# Side-chain swaps in a minibinder against a tetratricopeptide repeat protein

The target was a tetratricopeptide repeat protein from Actinomycetes, possibly a single domain of it.

Target sequence: MQEYERAVLFYEARDYAGAARILRPLVDAEPRKLGTRLLLARAYYHSAQLGRAEAELRAVLEQDPAEAYAHLVLGRTLERQNRPVEAIRHLRLAEAMTGGGARE

Starting binder sequence: MSLEDMSLEELDKKLDEIKQELEEAFEEYKAKKGVTDEEGLKKMKELSEEYSDLREFFKRWKKASGGKTESGKSSLINLIKYVERNIRELRSS

The predicted pose of the binder on its target:
């Protein structure tokens, strides 16, 4: 609990690699806690650890396929990996699922 | 019957009906504009992909949650409306 709040502080200070280092053990301890996993994926995304971000986002979507924000971040991750054909499918899903309201 | 009230079986049937409607729209468009219309071919390819993604979402949502989550049903309804709108736009072009 306290470690999660510390990770959020690192994230908000834009120390994304630091946030990821705090979050990794928390996700390992409670792998089905999707909020923690999603924050870890965002920290990986912003620290340019794109393969790790993709893996965590796919794990989120395996448990909750309706998580529109995970589709959005996955789409943007795939764009940064130069995989635009796959990226657009997730970006379309995110937009359609929310009626255009999904934001990073 | 509103989409919100449909069971999983009824939603599955609804998706089959959407597939038939999509295929009818494609044949109608090709008969009107011809098979060499590149803009139409692109629109039909995109709509096929969108329907496929709707079907895949339905499959995964059922597997992950048994079709029980309200957020998943809301997303499914929004995806259905999105695909139906695009079918209507193709038919009106």

All structures and binding effects here are computed estimates that would need confirming by experiment.

## Glu46 to Ala, Glu49 to Ile, Phe57 to Leu

Swapping binder Glu46 to Ala, Glu49 to Ile and Phe57 to Leu gave a large loss of predicted affinity against the starting design, the initial reference. The mutant could not be placed reliably on the target.

All three positions lay on helix 2. Glu46 had grazed target Arg92, while Glu49 had formed a salt bridge with it and met target Arg89 through packing and a backbone hydrogen bond. Phe57 had rested against target Pro65, Ala66 and Met97. Lost charge or the smaller hydrophobic side chain could each have contributed.

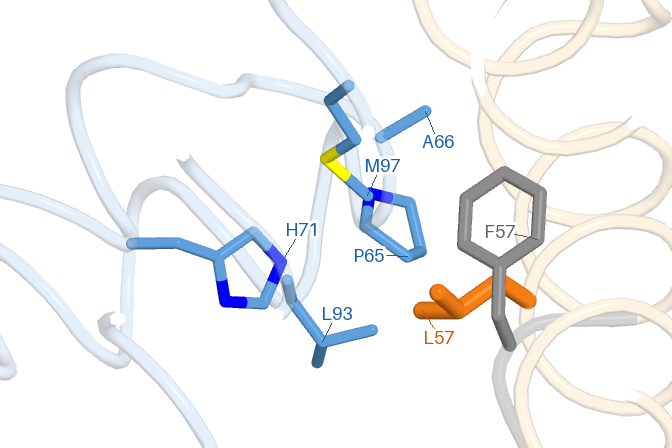
Phe57 to Leu near target Pro65, Ala66, Leu93 and Met97, with the old side chain gray, the new one orange and target residues blue. Here and below, any dashes link polar atoms that lie close in one sampled model; some don't hold up in repeat predictions, and the text doesn't count them.

## Glu46 to Asp, Glu49 to Ala, Tyr82 to His

Under Glu46 to Asp, Glu49 to Ala and Tyr82 to His, computed affinity moved sharply downward, and no dependable complex emerged. The swaps shortened one acid facing target Arg92, removed another, and put a smaller, more polar ring where Tyr82, on helix 3, had lain against target Ala96. Their effects could not be separated.

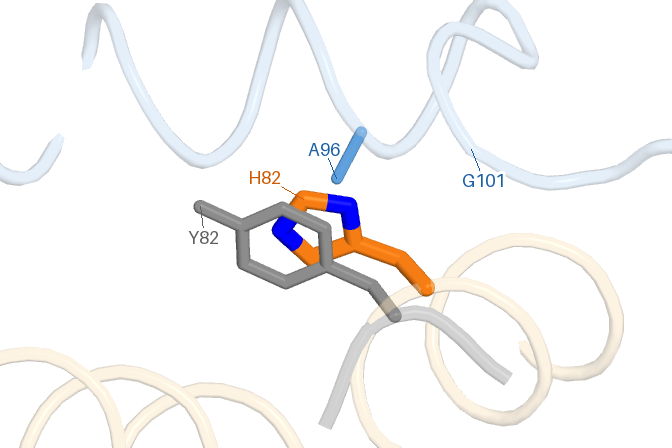
Tyr82 to His near target Ala96 and Gly101.

## Lys30 to Ile, Arg60 to Ile, Ser75 to Arg

With Lys30 to Ile, Arg60 to Ile and Ser75 to Arg, the binder was predicted to bind far less avidly, with no settled position. Lys30, on helix 1, had made no lasting target contact. Arg60, on helix 2, had touched target Pro65, and Ser75, on helix 3, target Met97. Crowding by a long arginine in place of serine was one possible cause.

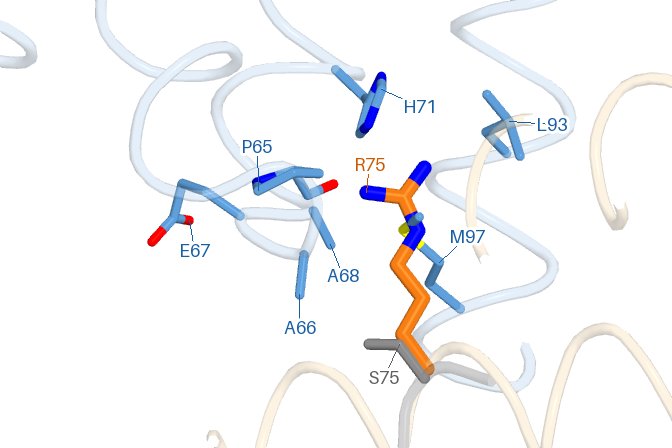
Ser75 to Arg, laid onto the reference pose, near target Pro65, Ala66, Leu93 and Met97.

## Tyr82 to Phe

The Tyr82 to Phe mutant showed a loss of predicted affinity. Without its hydroxyl, the ring still lay against target Ala96 and now also met target Arg92. These contacts did not explain the decline.

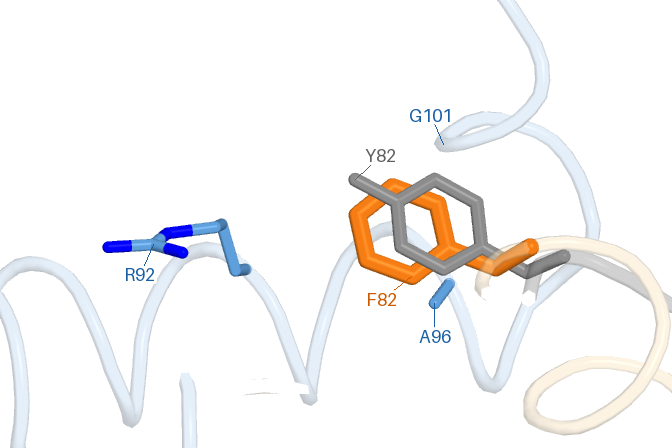
Tyr82 to Phe near target Arg92, Ala96 and Gly101.

## Phe57 to Tyr, Ala64 to Pro, Ser75 to Arg

Under Phe57 to Tyr, Ala64 to Pro and Ser75 to Arg, modelled affinity fell steeply, and the binding arrangement became uncertain. Tyrosine brought a hydroxyl to a largely nonpolar patch. Proline could have distorted helix 2 where Ala64 had touched target Pro65, and arginine again added bulk beside target Met97. Any of these might have been responsible.

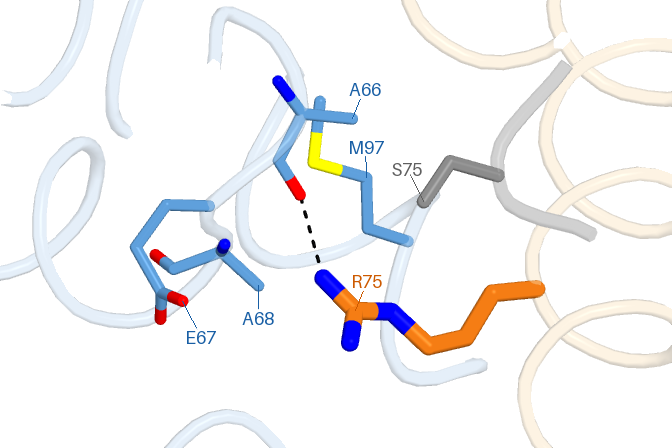
Ser75 to Arg near target Ala66, Glu67, Ala68 and Met97.

## Glu89 to Lys

With binder Glu89 swapped to Lys, the design was expected to bind less avidly. Neither side chain at this helix 3 position kept in contact with the target, so the contacts offered no explanation.

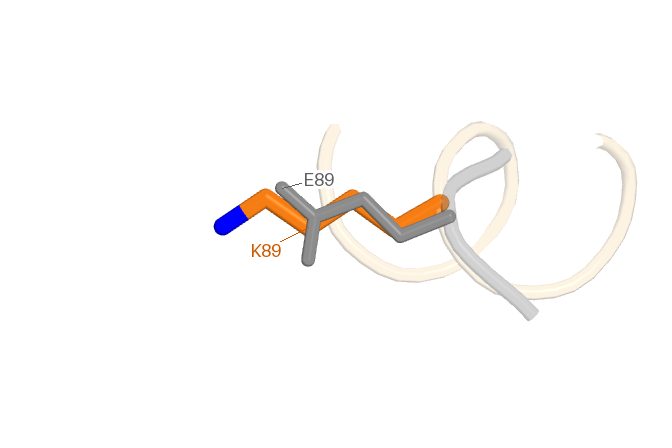
Binder Glu89 to Lys, with no target residue close enough to be drawn.

## Glu50 to Asp

Swapping Glu50 to Asp brought a loss of predicted affinity. On helix 2, the glutamate had only brushed target Arg92, whereas the shorter aspartate formed a salt bridge with it. A favorable-looking new contact was thus no guarantee of a better design, and the cause of the loss remained unclear.

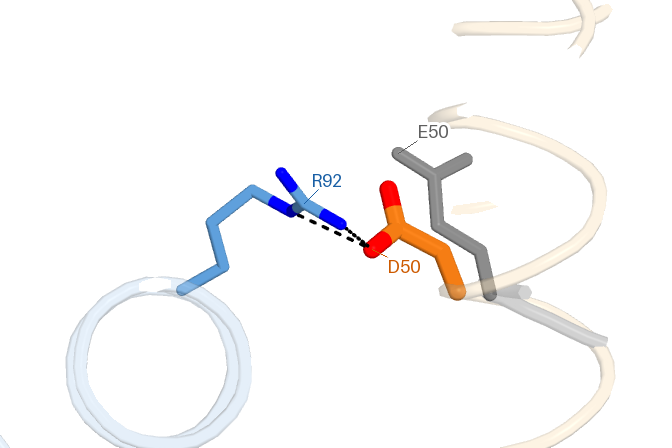
Glu50 to Asp beside target Arg92.

## Tyr82 to Lys

Under Tyr82 to Lys, computed affinity dropped a long way, leaving no credible pose. A flexible, positively charged chain replaced the ring that had covered target Ala96. It probably packed less well, and may have been repelled by nearby target Arg92.

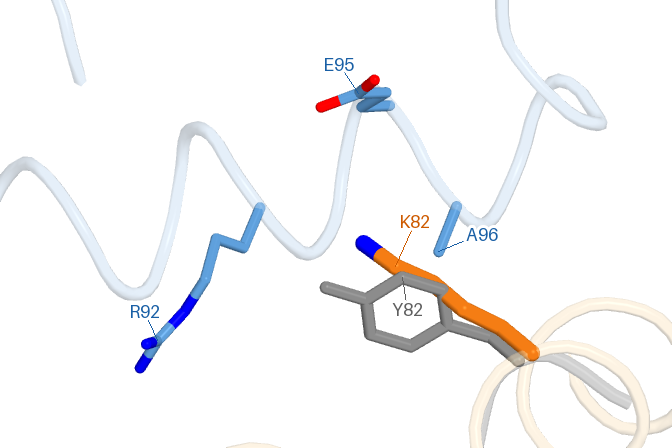
Tyr82 to Lys near target Arg92, Glu95 and Ala96.

## Glu49 to Gln

With Glu49 to Gln, the binder was predicted to bind much less avidly and could not be positioned with confidence. Glutamine kept the size and hydrogen-bonding ability of glutamate but could not form the salt bridge with target Arg92. This pointed to the negative charge as the important property.

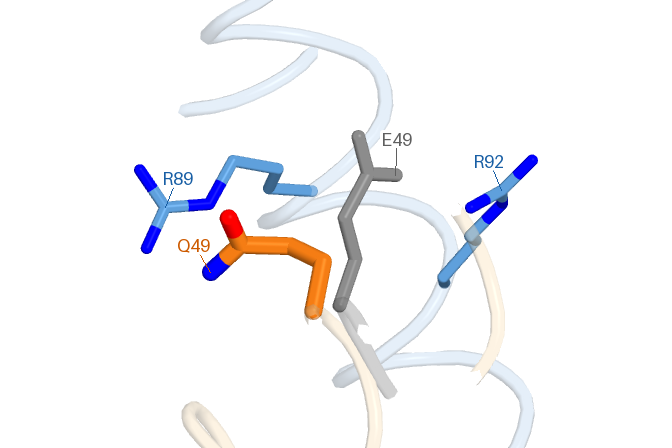
Glu49 to Gln beside target Arg89 and Arg92.

## Ser52 to Ala, Phe57 to Tyr, Ala64 to Lys

The mutant combining Ser52 to Ala, Phe57 to Tyr and Ala64 to Lys suffered a large loss of predicted affinity and lacked a well-defined complex. Ser52, on helix 2, had only skimmed target Arg89. The other swaps added a hydroxyl and a charge around target Pro65, which may have favored nonpolar neighbors, although none of the three was isolated.

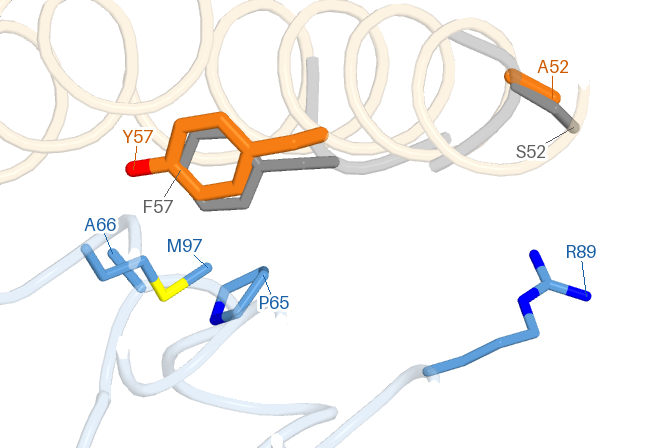
Phe57 to Tyr and Ser52 to Ala near target Pro65, Ala66, Arg89 and Met97.

## Phe57 to Pro

Under Phe57 to Pro, modelled affinity moved far downward, with no trustworthy pose. The swap removed the ring spanning target Pro65, Ala66 and Met97. Proline also lacks the backbone NH that helical hydrogen bonding needs, so both packing and the shape of helix 2 probably suffered.

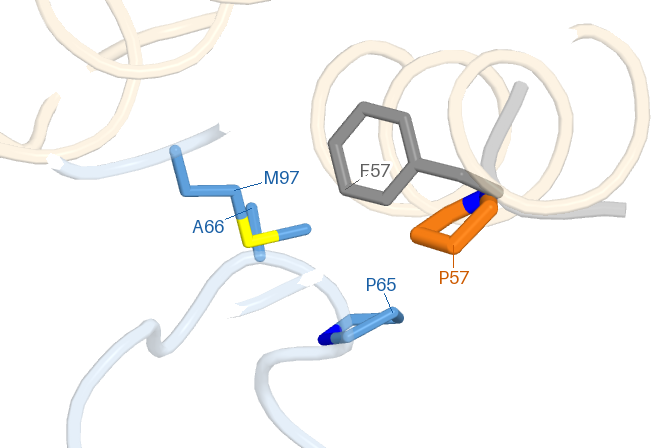
Phe57 to Pro near target Pro65, Ala66 and Met97.

## Glu49 to Ala

With Glu49 to Ala alone, the binder was expected to bind far less avidly, and its placement was again uncertain. A methyl group could neither pair with target Arg92 nor offer much surface to target Arg89. As with glutamine, the result suggested that the starting design relied on an acid here.

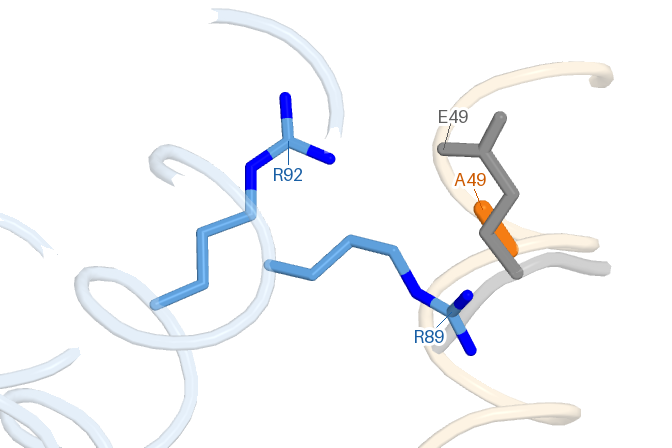
Glu49 to Ala beside target Arg89 and Arg92.

## Gly72 to Asn

Swapping Gly72 to Asn caused a large loss of predicted affinity, and no reliable complex formed. The glycine, on helix 3, had just reached target Ala66. There may have been no room for a side chain this large, or the backbone may have needed glycine's flexibility.

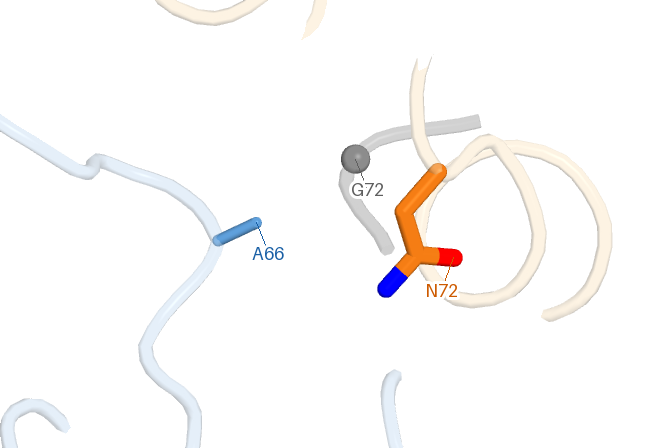
Gly72 to Asn, laid onto the reference pose, beside target Ala66.

## Asn78 to Trp

Under Asn78 to Trp, computed affinity fell sharply, leaving the pose in doubt. From helix 3, the asparagine had lain against target Met97 and hydrogen-bonded to its backbone. The bulky indole probably could not reproduce that bond and may have crowded the end of the target helix.

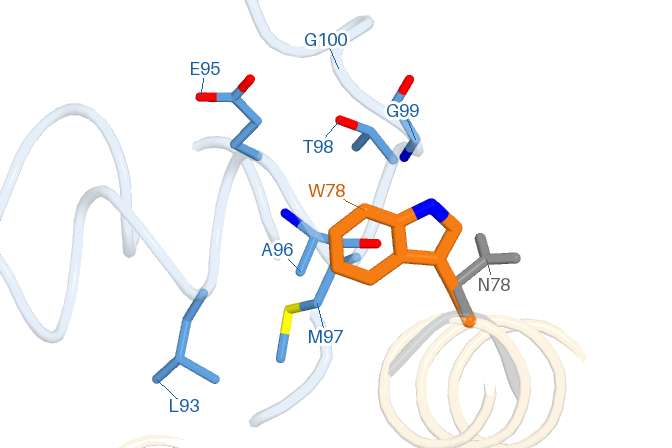
Asn78 to Trp, laid onto the reference pose, near target Leu93, Ala96, Met97 and Thr98.

## Glu50 to Asp, Tyr82 to Phe, Glu89 to Lys

With Glu50 to Asp, Tyr82 to Phe and Glu89 to Lys together, the binder was predicted to bind more avidly. This mutant became the reference, and all three swaps were carried forward.

Asp50 now formed salt bridges with target Arg89 and Arg92, Phe82 lay against target Arg92 and Ala96, and binder Lys89 stayed clear of the target. Elsewhere, binder Glu46 gained packing against target Arg92, and Glu49 a salt bridge with target Arg89. Each swap had been unfavorable alone, so the gain belonged to the combination, perhaps through a better fit around the target arginines.

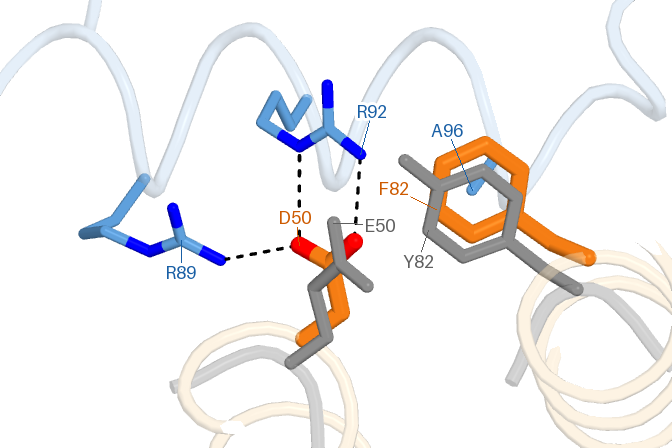
Tyr82 to Phe and Glu50 to Asp near target Arg89, Arg92 and Ala96.

## Lys43 to Glu

The Lys43 to Glu mutant gained predicted affinity and became the reference. Neither residue at this helix 2 position made a persistent target contact. Extra negative charge may have complemented the target arginines from a distance, but the contacts could not establish this.

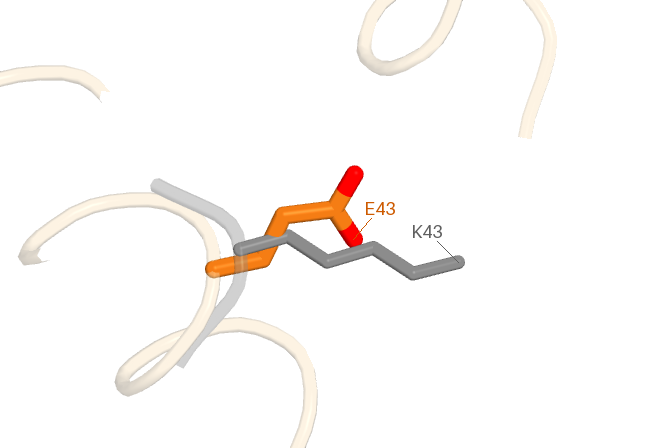
Lys43 to Glu, with no target residue close enough to be drawn.

## Asp53 to Glu, Ala64 to Leu, Gly72 to Phe

Under Asp53 to Glu, Ala64 to Leu and Gly72 to Phe, modelled affinity moved steeply downward, without a convincing complex. Asp53, on helix 2, had formed a salt bridge with target Arg89 and touched target Leu93. The other two residues had approached target Pro65 and Ala66. Every swap enlarged a side chain, suggesting crowding, though its location could not be identified.

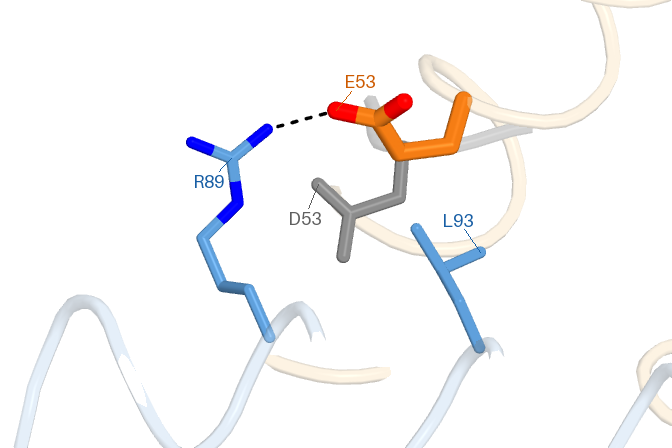
Asp53 to Glu beside target Arg89 and Leu93.

## Ser75 to Ala

With Ser75 to Ala, the binder was expected to bind more avidly, and the mutant became the reference. Both residues touched target Met97. Alanine probably suited that nonpolar neighbor better and is also more favorable in a helix. A preference for a small side chain would also fit the poor results of both Arg75 mutants.

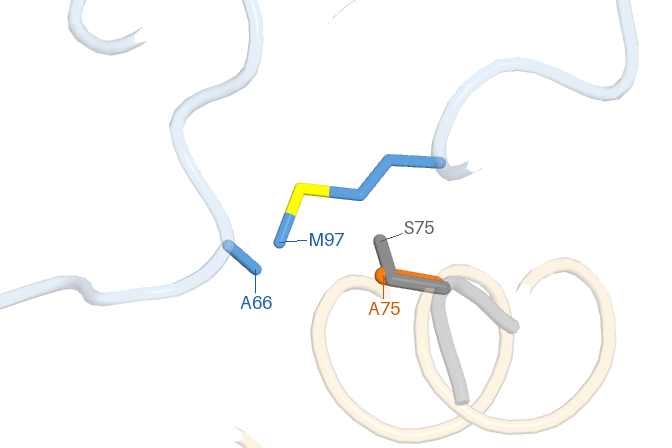
Ser75 to Ala near target Ala66 and Met97.

## Leu79 to Ile

Swapping Leu79 to Ile left predicted affinity about level, and the reference kept its leucine. From helix 3, both isomers nestled against target Leu93, Ala96 and Met97, suggesting that either hydrophobic shape fitted. Meanwhile, binder Glu46 gained a salt bridge with target Arg89, and Asp53 lost contact with target Leu93.

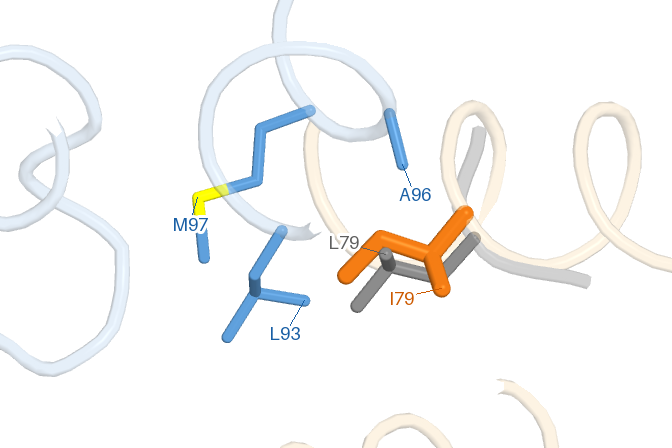
Leu79 to Ile near target Leu93, Ala96 and Met97.

## What the predictions favored

The best design carried Lys43 to Glu, Glu50 to Asp, Ser75 to Ala, Tyr82 to Phe and Glu89 to Lys. It was predicted to bind far better than the starting design, through a confidently modelled interface.

Final binder sequence: MSLEDMSLEELDKKLDEIKQELEEAFEEYKAKKGVTDEEGLKEMKELSEDYSDLREFFKRWKKASGGKTESGKSALINLIKFVERNIRKLRSS

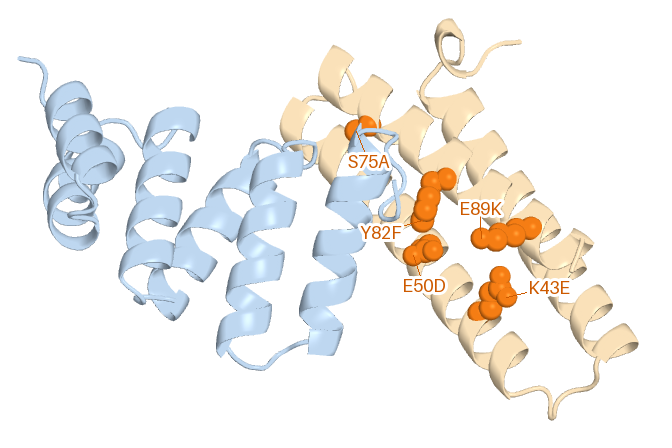
The final complex, with the target pale blue, the binder pale orange and side chains that differ from the start as orange spheres.

The predictions favored acids on helix 2 facing the target arginines, with Glu46 and Asp50 pairing with Arg92, and Asp53 with Arg89. Binder Glu49 was not among the final interface contacts, but every mutant that neutralized it in the starting design fared badly.

They also favored close, mostly nonpolar packing around target Pro65, Ala66, Leu93, Ala96 and Met97. The binder supplied this through aromatic rings at 57 and 82, leucine or isoleucine at 79, and alanine at 75. Its Arg60 and Ala64 bordered target Pro65, while Asn78 hydrogen-bonded to the backbone of target Met97.

The binder swaps to avoid were loss of charge at 49, proline at 57, asparagine in place of Gly72, tryptophan at 78 and lysine at 82. Larger residues at 64 and 75 were suspect, but were tested only alongside other swaps. Asp50, Phe82 and Lys89 were favored as a set, although none had helped alone.